Interviewer: How does a nanobody grip a surface where oily and aromatic side chains lie among lysines and other polar groups? That is the problem posed by this site on the S4 RNA-binding domain of tyrosine--tRNA ligase from Phytoplasma mali.

The target sequence is: ISLLEALVFTKLTNSKNKAKELISNHAIKIFDQIVDDTELILNIKHSLFNKYILLKKGKRFNALIIF

The starting nanobody is: QVQLVESGGGSVQAGGSLRLSCAASGNISSFYLIGWFRQAPGKEREGVAALNLRDGKPYYADSVKGRFTVSLDNAKNTVYLQMNSLKPEDTALYYCAAFVLTGYSSPRTRLVPFYWGQGTQVTVSA

Designer: It needs to cover the nonpolar patches while giving buried polar groups a partner. Every structure here, and every gain, loss or tie, is a computed estimate rather than a measurement. Numbering runs sequentially along each chain, without an antibody scheme.

At the start, the binder's Y32, L33 and F99 lie against a patch formed by target Y52, L54, L64 and I66. Its CDR2 loop meets target F49, K51 and Y52, while its framework reaches target F31, D32, Q33 and L48.

Interviewer: Each round alters the working design, the best binder so far. What happens with L111F, in CDR3, where the leucine only grazes target N62 and A63?

Designer: Predicted binding is about the same. The phenylalanine rests on target N62, and binder T109 picks up target L64, but these contacts bring no clear benefit, so leucine stays.

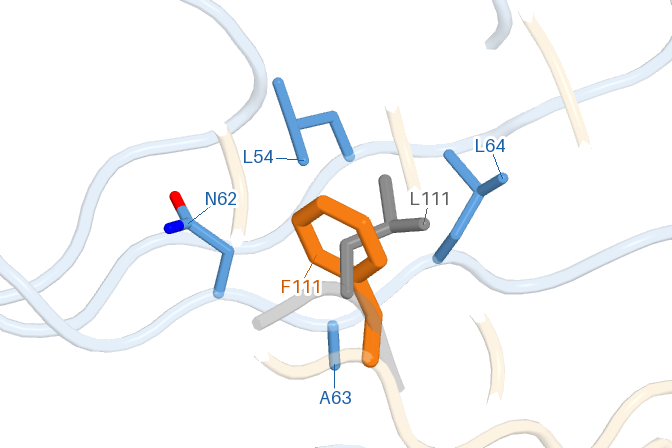
L111F near target L54, N62, A63 and L64, with the old side chain gray, the new one orange and target residues blue. Here and below, any dashes link polar atoms that lie close in one sampled model; the discussion ignores those that don't recur across predictions.

Interviewer: Round two is S105I+F114V, both in CDR3. The serine has no steady contact, and the phenylalanine just brushes target N62.

Designer: The pair is predicted to bind better and becomes the working design. I105 lies against target K11, and V114 against target L54. Lysine has a hydrocarbon stem beneath its charge, so both may be useful nonpolar contacts, though their contributions cannot be separated.

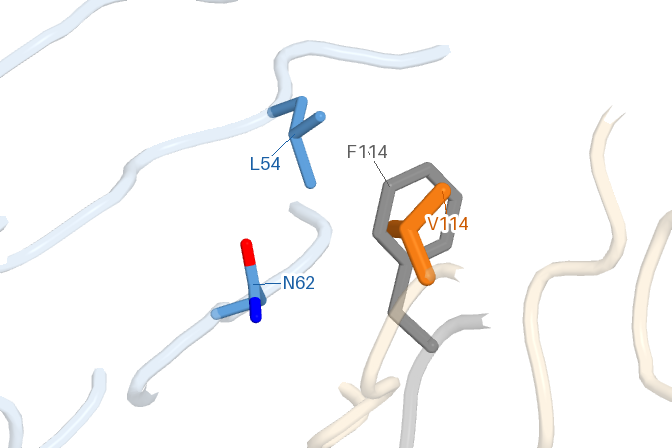
F114V with target L54 and N62.

Interviewer: Binder L111 now sits against target A63. What about L111H?

Designer: There is no real change in silico, and it is not kept. The histidine only skims target N62 and A63, apparently finding no hydrogen-bond partner in this pose.

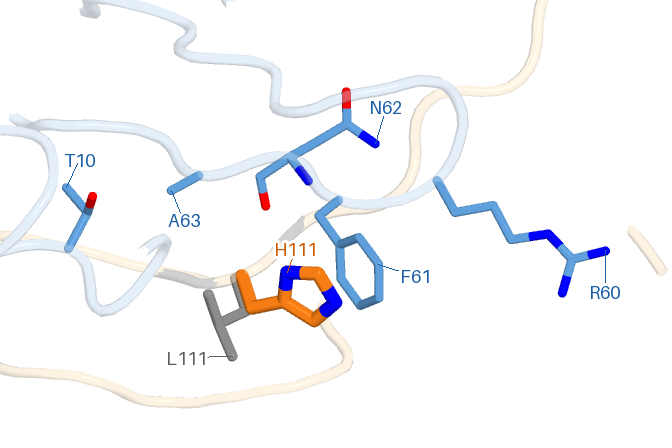
L111H with target T10, R60, F61, N62 and A63.

Interviewer: And Y59F+L111M? The CDR2 tyrosine touches target F49, K51 and Y52, and the leucine is still on target A63.

Designer: Predicted binding holds level, so neither is adopted. F59 keeps all three contacts, suggesting that the ring matters more than its hydroxyl. M111 has only a glancing contact with target N62.

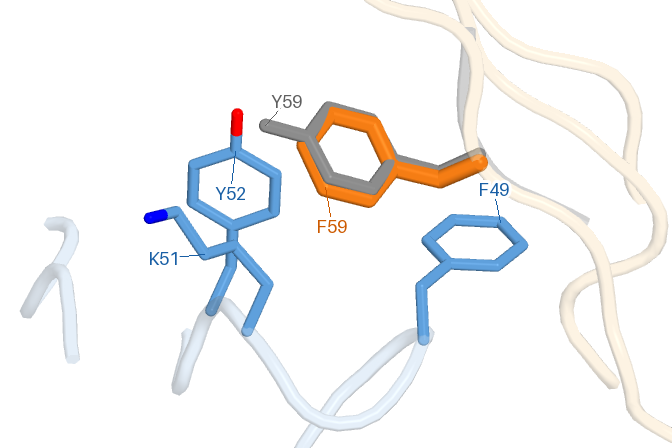
Y59F with target F49, K51 and Y52.

Interviewer: Round five is R108W+V112Y, in CDR3. R108 makes a backbone-to-backbone hydrogen bond with target I66. V112 makes one with target N62 and also leans on target L64.

Designer: This variant underperforms in silico and is dropped. W108 preserves its bond. Y112 still touches target L64 but loses the bond to N62, and binder Y32 comes away from that same leucine. A large ring at 112 may disturb the backbone pairing, although the tryptophan could share the blame.

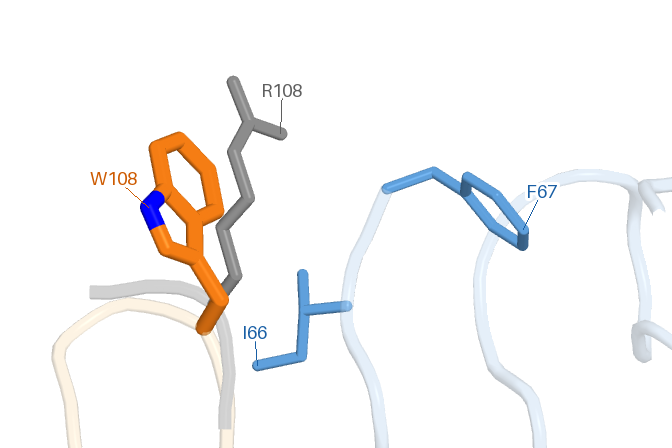
R108W with target I66 and F67.

Interviewer: What comes of L33F+R108F? The CDR1 leucine rests on target Y52, and the arginine has its backbone bond to target I66.

Designer: Predicted binding is weaker, so both are discarded. F33 touches target Y52 and L64, F108 retains the bond, and binder T109 gains target F9. The added contacts do not explain the decline. One of the rings may fit poorly, but the pair cannot show which.

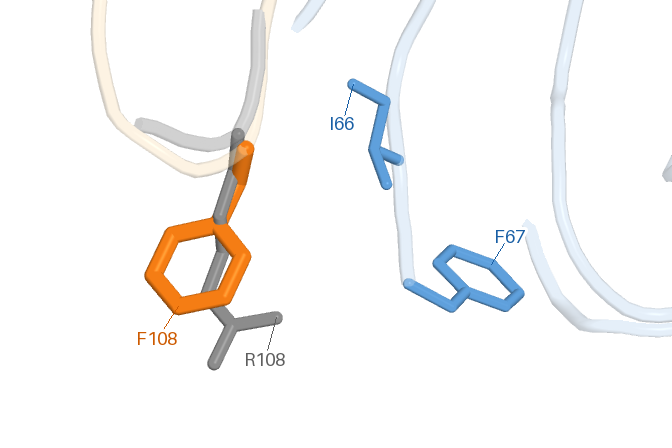
R108F with target I66 and F67.

Interviewer: Round seven brings Y59M+V114Y. The tyrosine covers target F49, K51 and Y52, while the valine meets target L54.

Designer: It is predicted to bind worse and is set aside. Y114 touches target L54 and N62 and hydrogen-bonds to K56, and binder Y32 gains target Y52. However, M59 loses target K51, and binder F99 loses target L64. Those losses may outweigh the gains, through either replacement or both.

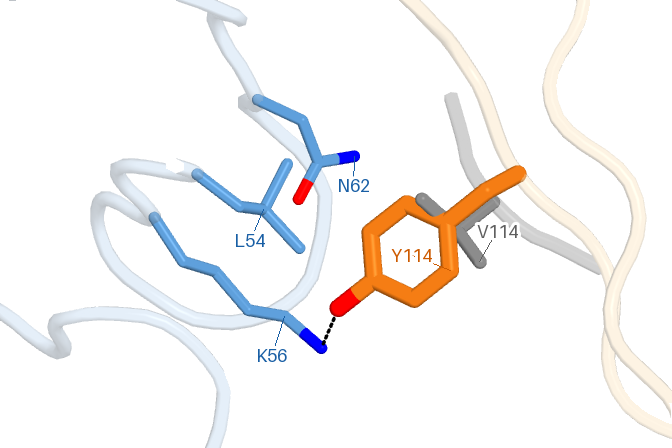
V114Y with target L54, K56 and N62.

Interviewer: How does L33Y fare alone, replacing the leucine that lies on target Y52?

Designer: Predicted binding is far weaker, and no reliable pose emerges, so there are no new contacts to read. My inference is that this spot has little room for a ring, especially one with a hydroxyl to satisfy. That would also fit the earlier result with phenylalanine. Leucine remains.

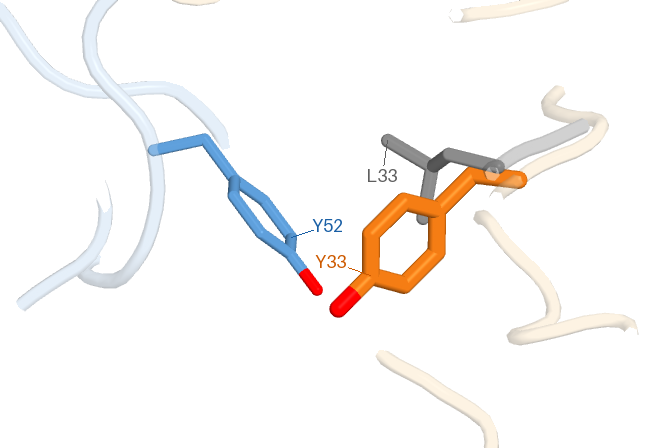
L33Y, overlaid on the working design's pose, with target Y52.

Interviewer: What about S106G, at a CDR3 serine with no lasting target contact?

Designer: It performs about equally in silico. Glycine makes no steady contact either, so this side chain probably contributes little. The serine stays.

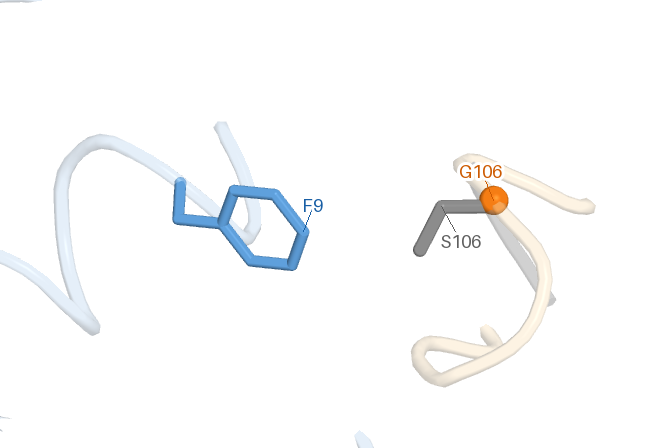
S106G with target F9.

Interviewer: Round ten is N52V+V112F. The binder's N52, in CDR2, hydrogen-bonds to the target's Y52. V112 has its backbone bond to target N62 and its contact with L64.

Designer: The variant is predicted to bind far worse, with no trustworthy placement on the target, and is dropped. Valine cannot supply asparagine's side-chain hydrogen bond, and phenylalanine may crowd position 112, as tyrosine may have done. Either could be responsible.

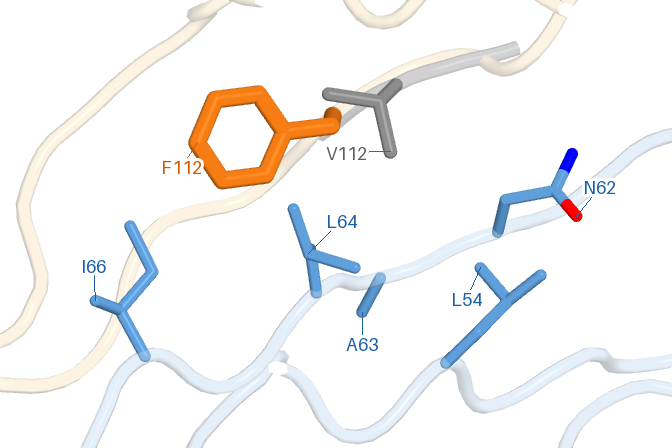
V112F with target L54, N62, A63, L64 and I66.

Interviewer: And I105L, where the isoleucine lies along target K11?

Designer: Predicted binding barely moves. Leucine touches target T10 as well as K11, but the two similar hydrocarbon side chains seem to serve equally well. Isoleucine is retained.

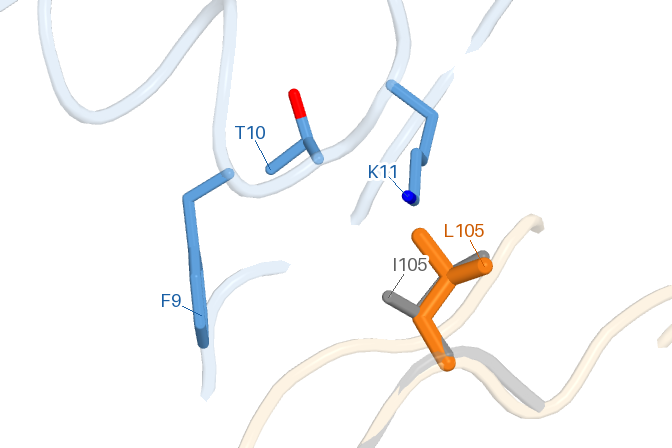
I105L with target F9, T10 and K11.

Interviewer: Round twelve is Y32R, in CDR1. That tyrosine sits on target L64 and I66.

Designer: It underperforms by a wide margin in silico and yields no dependable pose. Putting a flexible, charged side chain against two oily ones probably sacrifices packing and makes the charge costly to bury. Tyrosine stays.

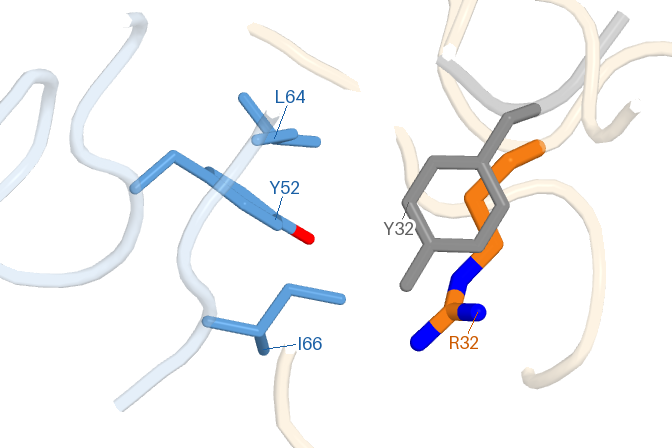
Y32R with target Y52, L64 and I66.

Interviewer: What does R108H do by itself, given the arginine's backbone bond to target I66?

Designer: Predicted binding is essentially unchanged, and it is not adopted. Histidine makes the same bond, as expected for an interaction that uses main-chain atoms.

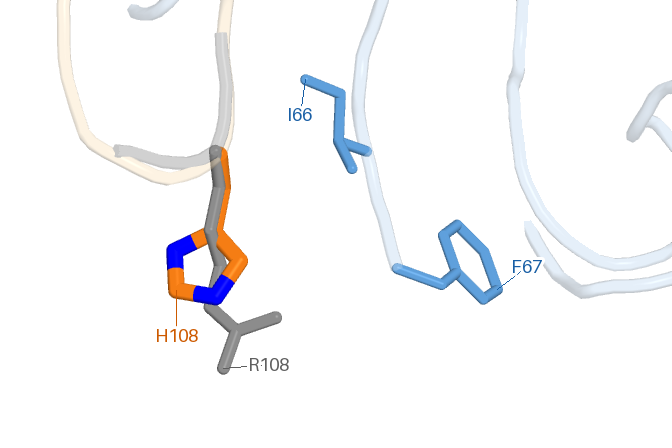
R108H with target I66 and F67.

Interviewer: Then R108S+R110Y? R108 has that same bond, while R110, also in CDR3, pairs its backbone with target L64 and lies against I66.

Designer: The result is a tie in silico, so both arginines remain. S108 and Y110 preserve all those contacts, and binder Y32 gains target Y52. This stretch seems to pair with the target's strand like an extra strand of a sheet, needing neither positive charge.

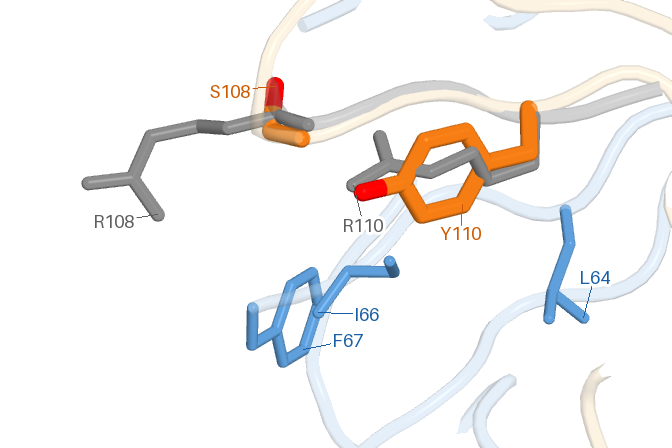
R108S+R110Y with target L64, I66 and F67.

Interviewer: Round fifteen is P113I, at a CDR3 proline that only brushes target N62.

Designer: Predicted binding is much stronger, and this becomes the working design. The isoleucine itself still hardly touches target N62. Its neighbor V112, however, gains another hydrogen bond from its backbone to N62 and now nestles against that residue. Binder F37 also gains target F49, while Y32 loses target I66. Proline restricts backbone geometry, so removing it plausibly lets the loop settle more closely along the target's strand.

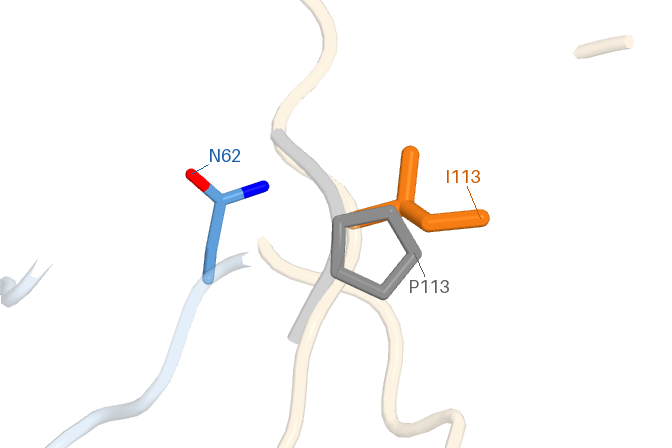
P113I with target N62.

Interviewer: What about L111H on this working design, with the leucine still against target A63?

Designer: It outperforms the working design in silico and is carried forward. H111 keeps the A63 contact and hydrogen-bonds to the backbone of target T10. The binder's Y60 backbone and D62 both gain hydrogen bonds to target N50, while V114 loses target L54. This replacement makes no difference in round three, so P113I may have positioned the loop where histidine can reach a partner.

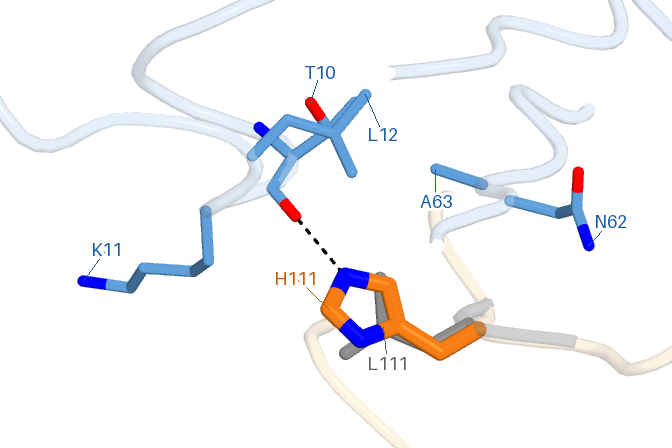
L111H with target T10, K11, L12, N62 and A63.

Interviewer: Round seventeen is G103R+T109V, both in CDR3. The glycine has no steady contact, and the threonine touches target T10.

Designer: The pair is predicted to bind better, and both are kept. V109 lies against target F9 as well as T10, while R103 only grazes target K11. Exchanging threonine's hydroxyl for a methyl should suit the neighboring phenyl ring, but neither replacement is tested alone, so the credit stays open.

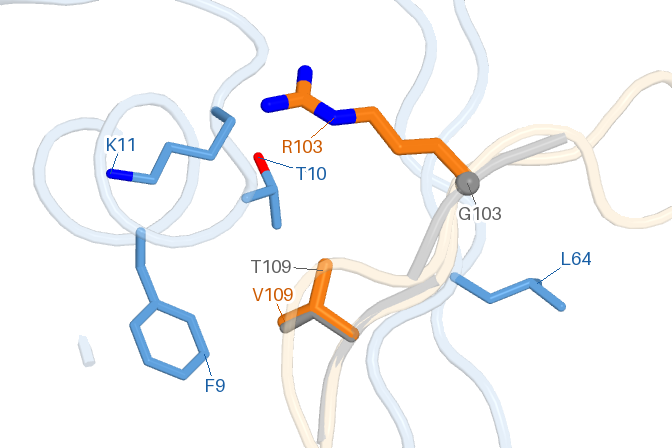
G103R+T109V with target F9, T10, K11 and L64.

Interviewer: Which design comes out best overall?

Designer: The one carrying G103R+S105I+T109V+L111H+P113I+F114V. It is predicted to bind far better than the starting nanobody, with a confidently modelled interface.

Its sequence is: QVQLVESGGGSVQAGGSLRLSCAASGNISSFYLIGWFRQAPGKEREGVAALNLRDGKPYYADSVKGRFTVSLDNAKNTVYLQMNSLKPEDTALYYCAAFVLTRYISPRVRHVIVYWGQGTQVTVSA

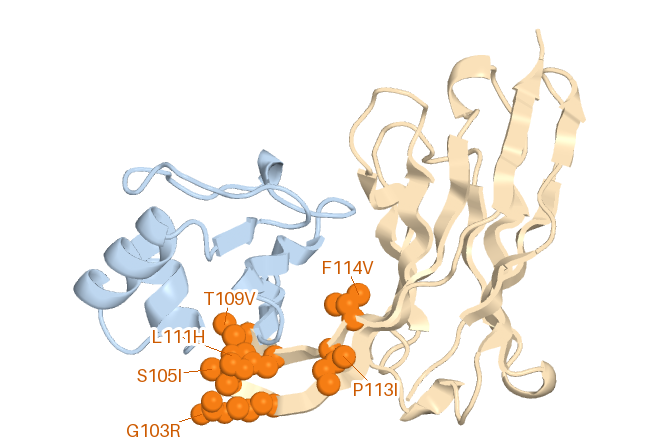
The final complex, with the target pale blue, the binder pale orange and side chains that differ from the start as orange spheres.

Interviewer: So what does this target want from a binder?

Designer: The predictions favor a CDR3 that pairs through its backbone at 108, 110 and 112 with target I66, L64 and N62. The side chains at 108 and 110 have some latitude, whereas compact valine is favored at 112. Isoleucine in place of proline at 113 gives the largest predicted gain, and with it present, histidine at 111 can bond to target T10. Aliphatic side chains at 105 and 109 suit target F9, T10 and K11.

Elsewhere, the models favor keeping the binder's Y32 and F99 on target L64, its L33 and hydrogen-bonding N52 on target Y52, and an aromatic ring at 59. The framework contributes too, though its contacts go untested: F37 and W116 cover target F31, R45 forms a salt bridge with target D32, and E44 and D62 hydrogen-bond to target Q33 and N50, respectively.

The predictions argue against arginine at 32 and tyrosine at 33. With less certainty, because they appear only in pairs, they also argue against phenylalanine at 33, rings at 112 and losing the asparagine at 52. Extra bulk or extra contacts alone do not ensure stronger predicted binding.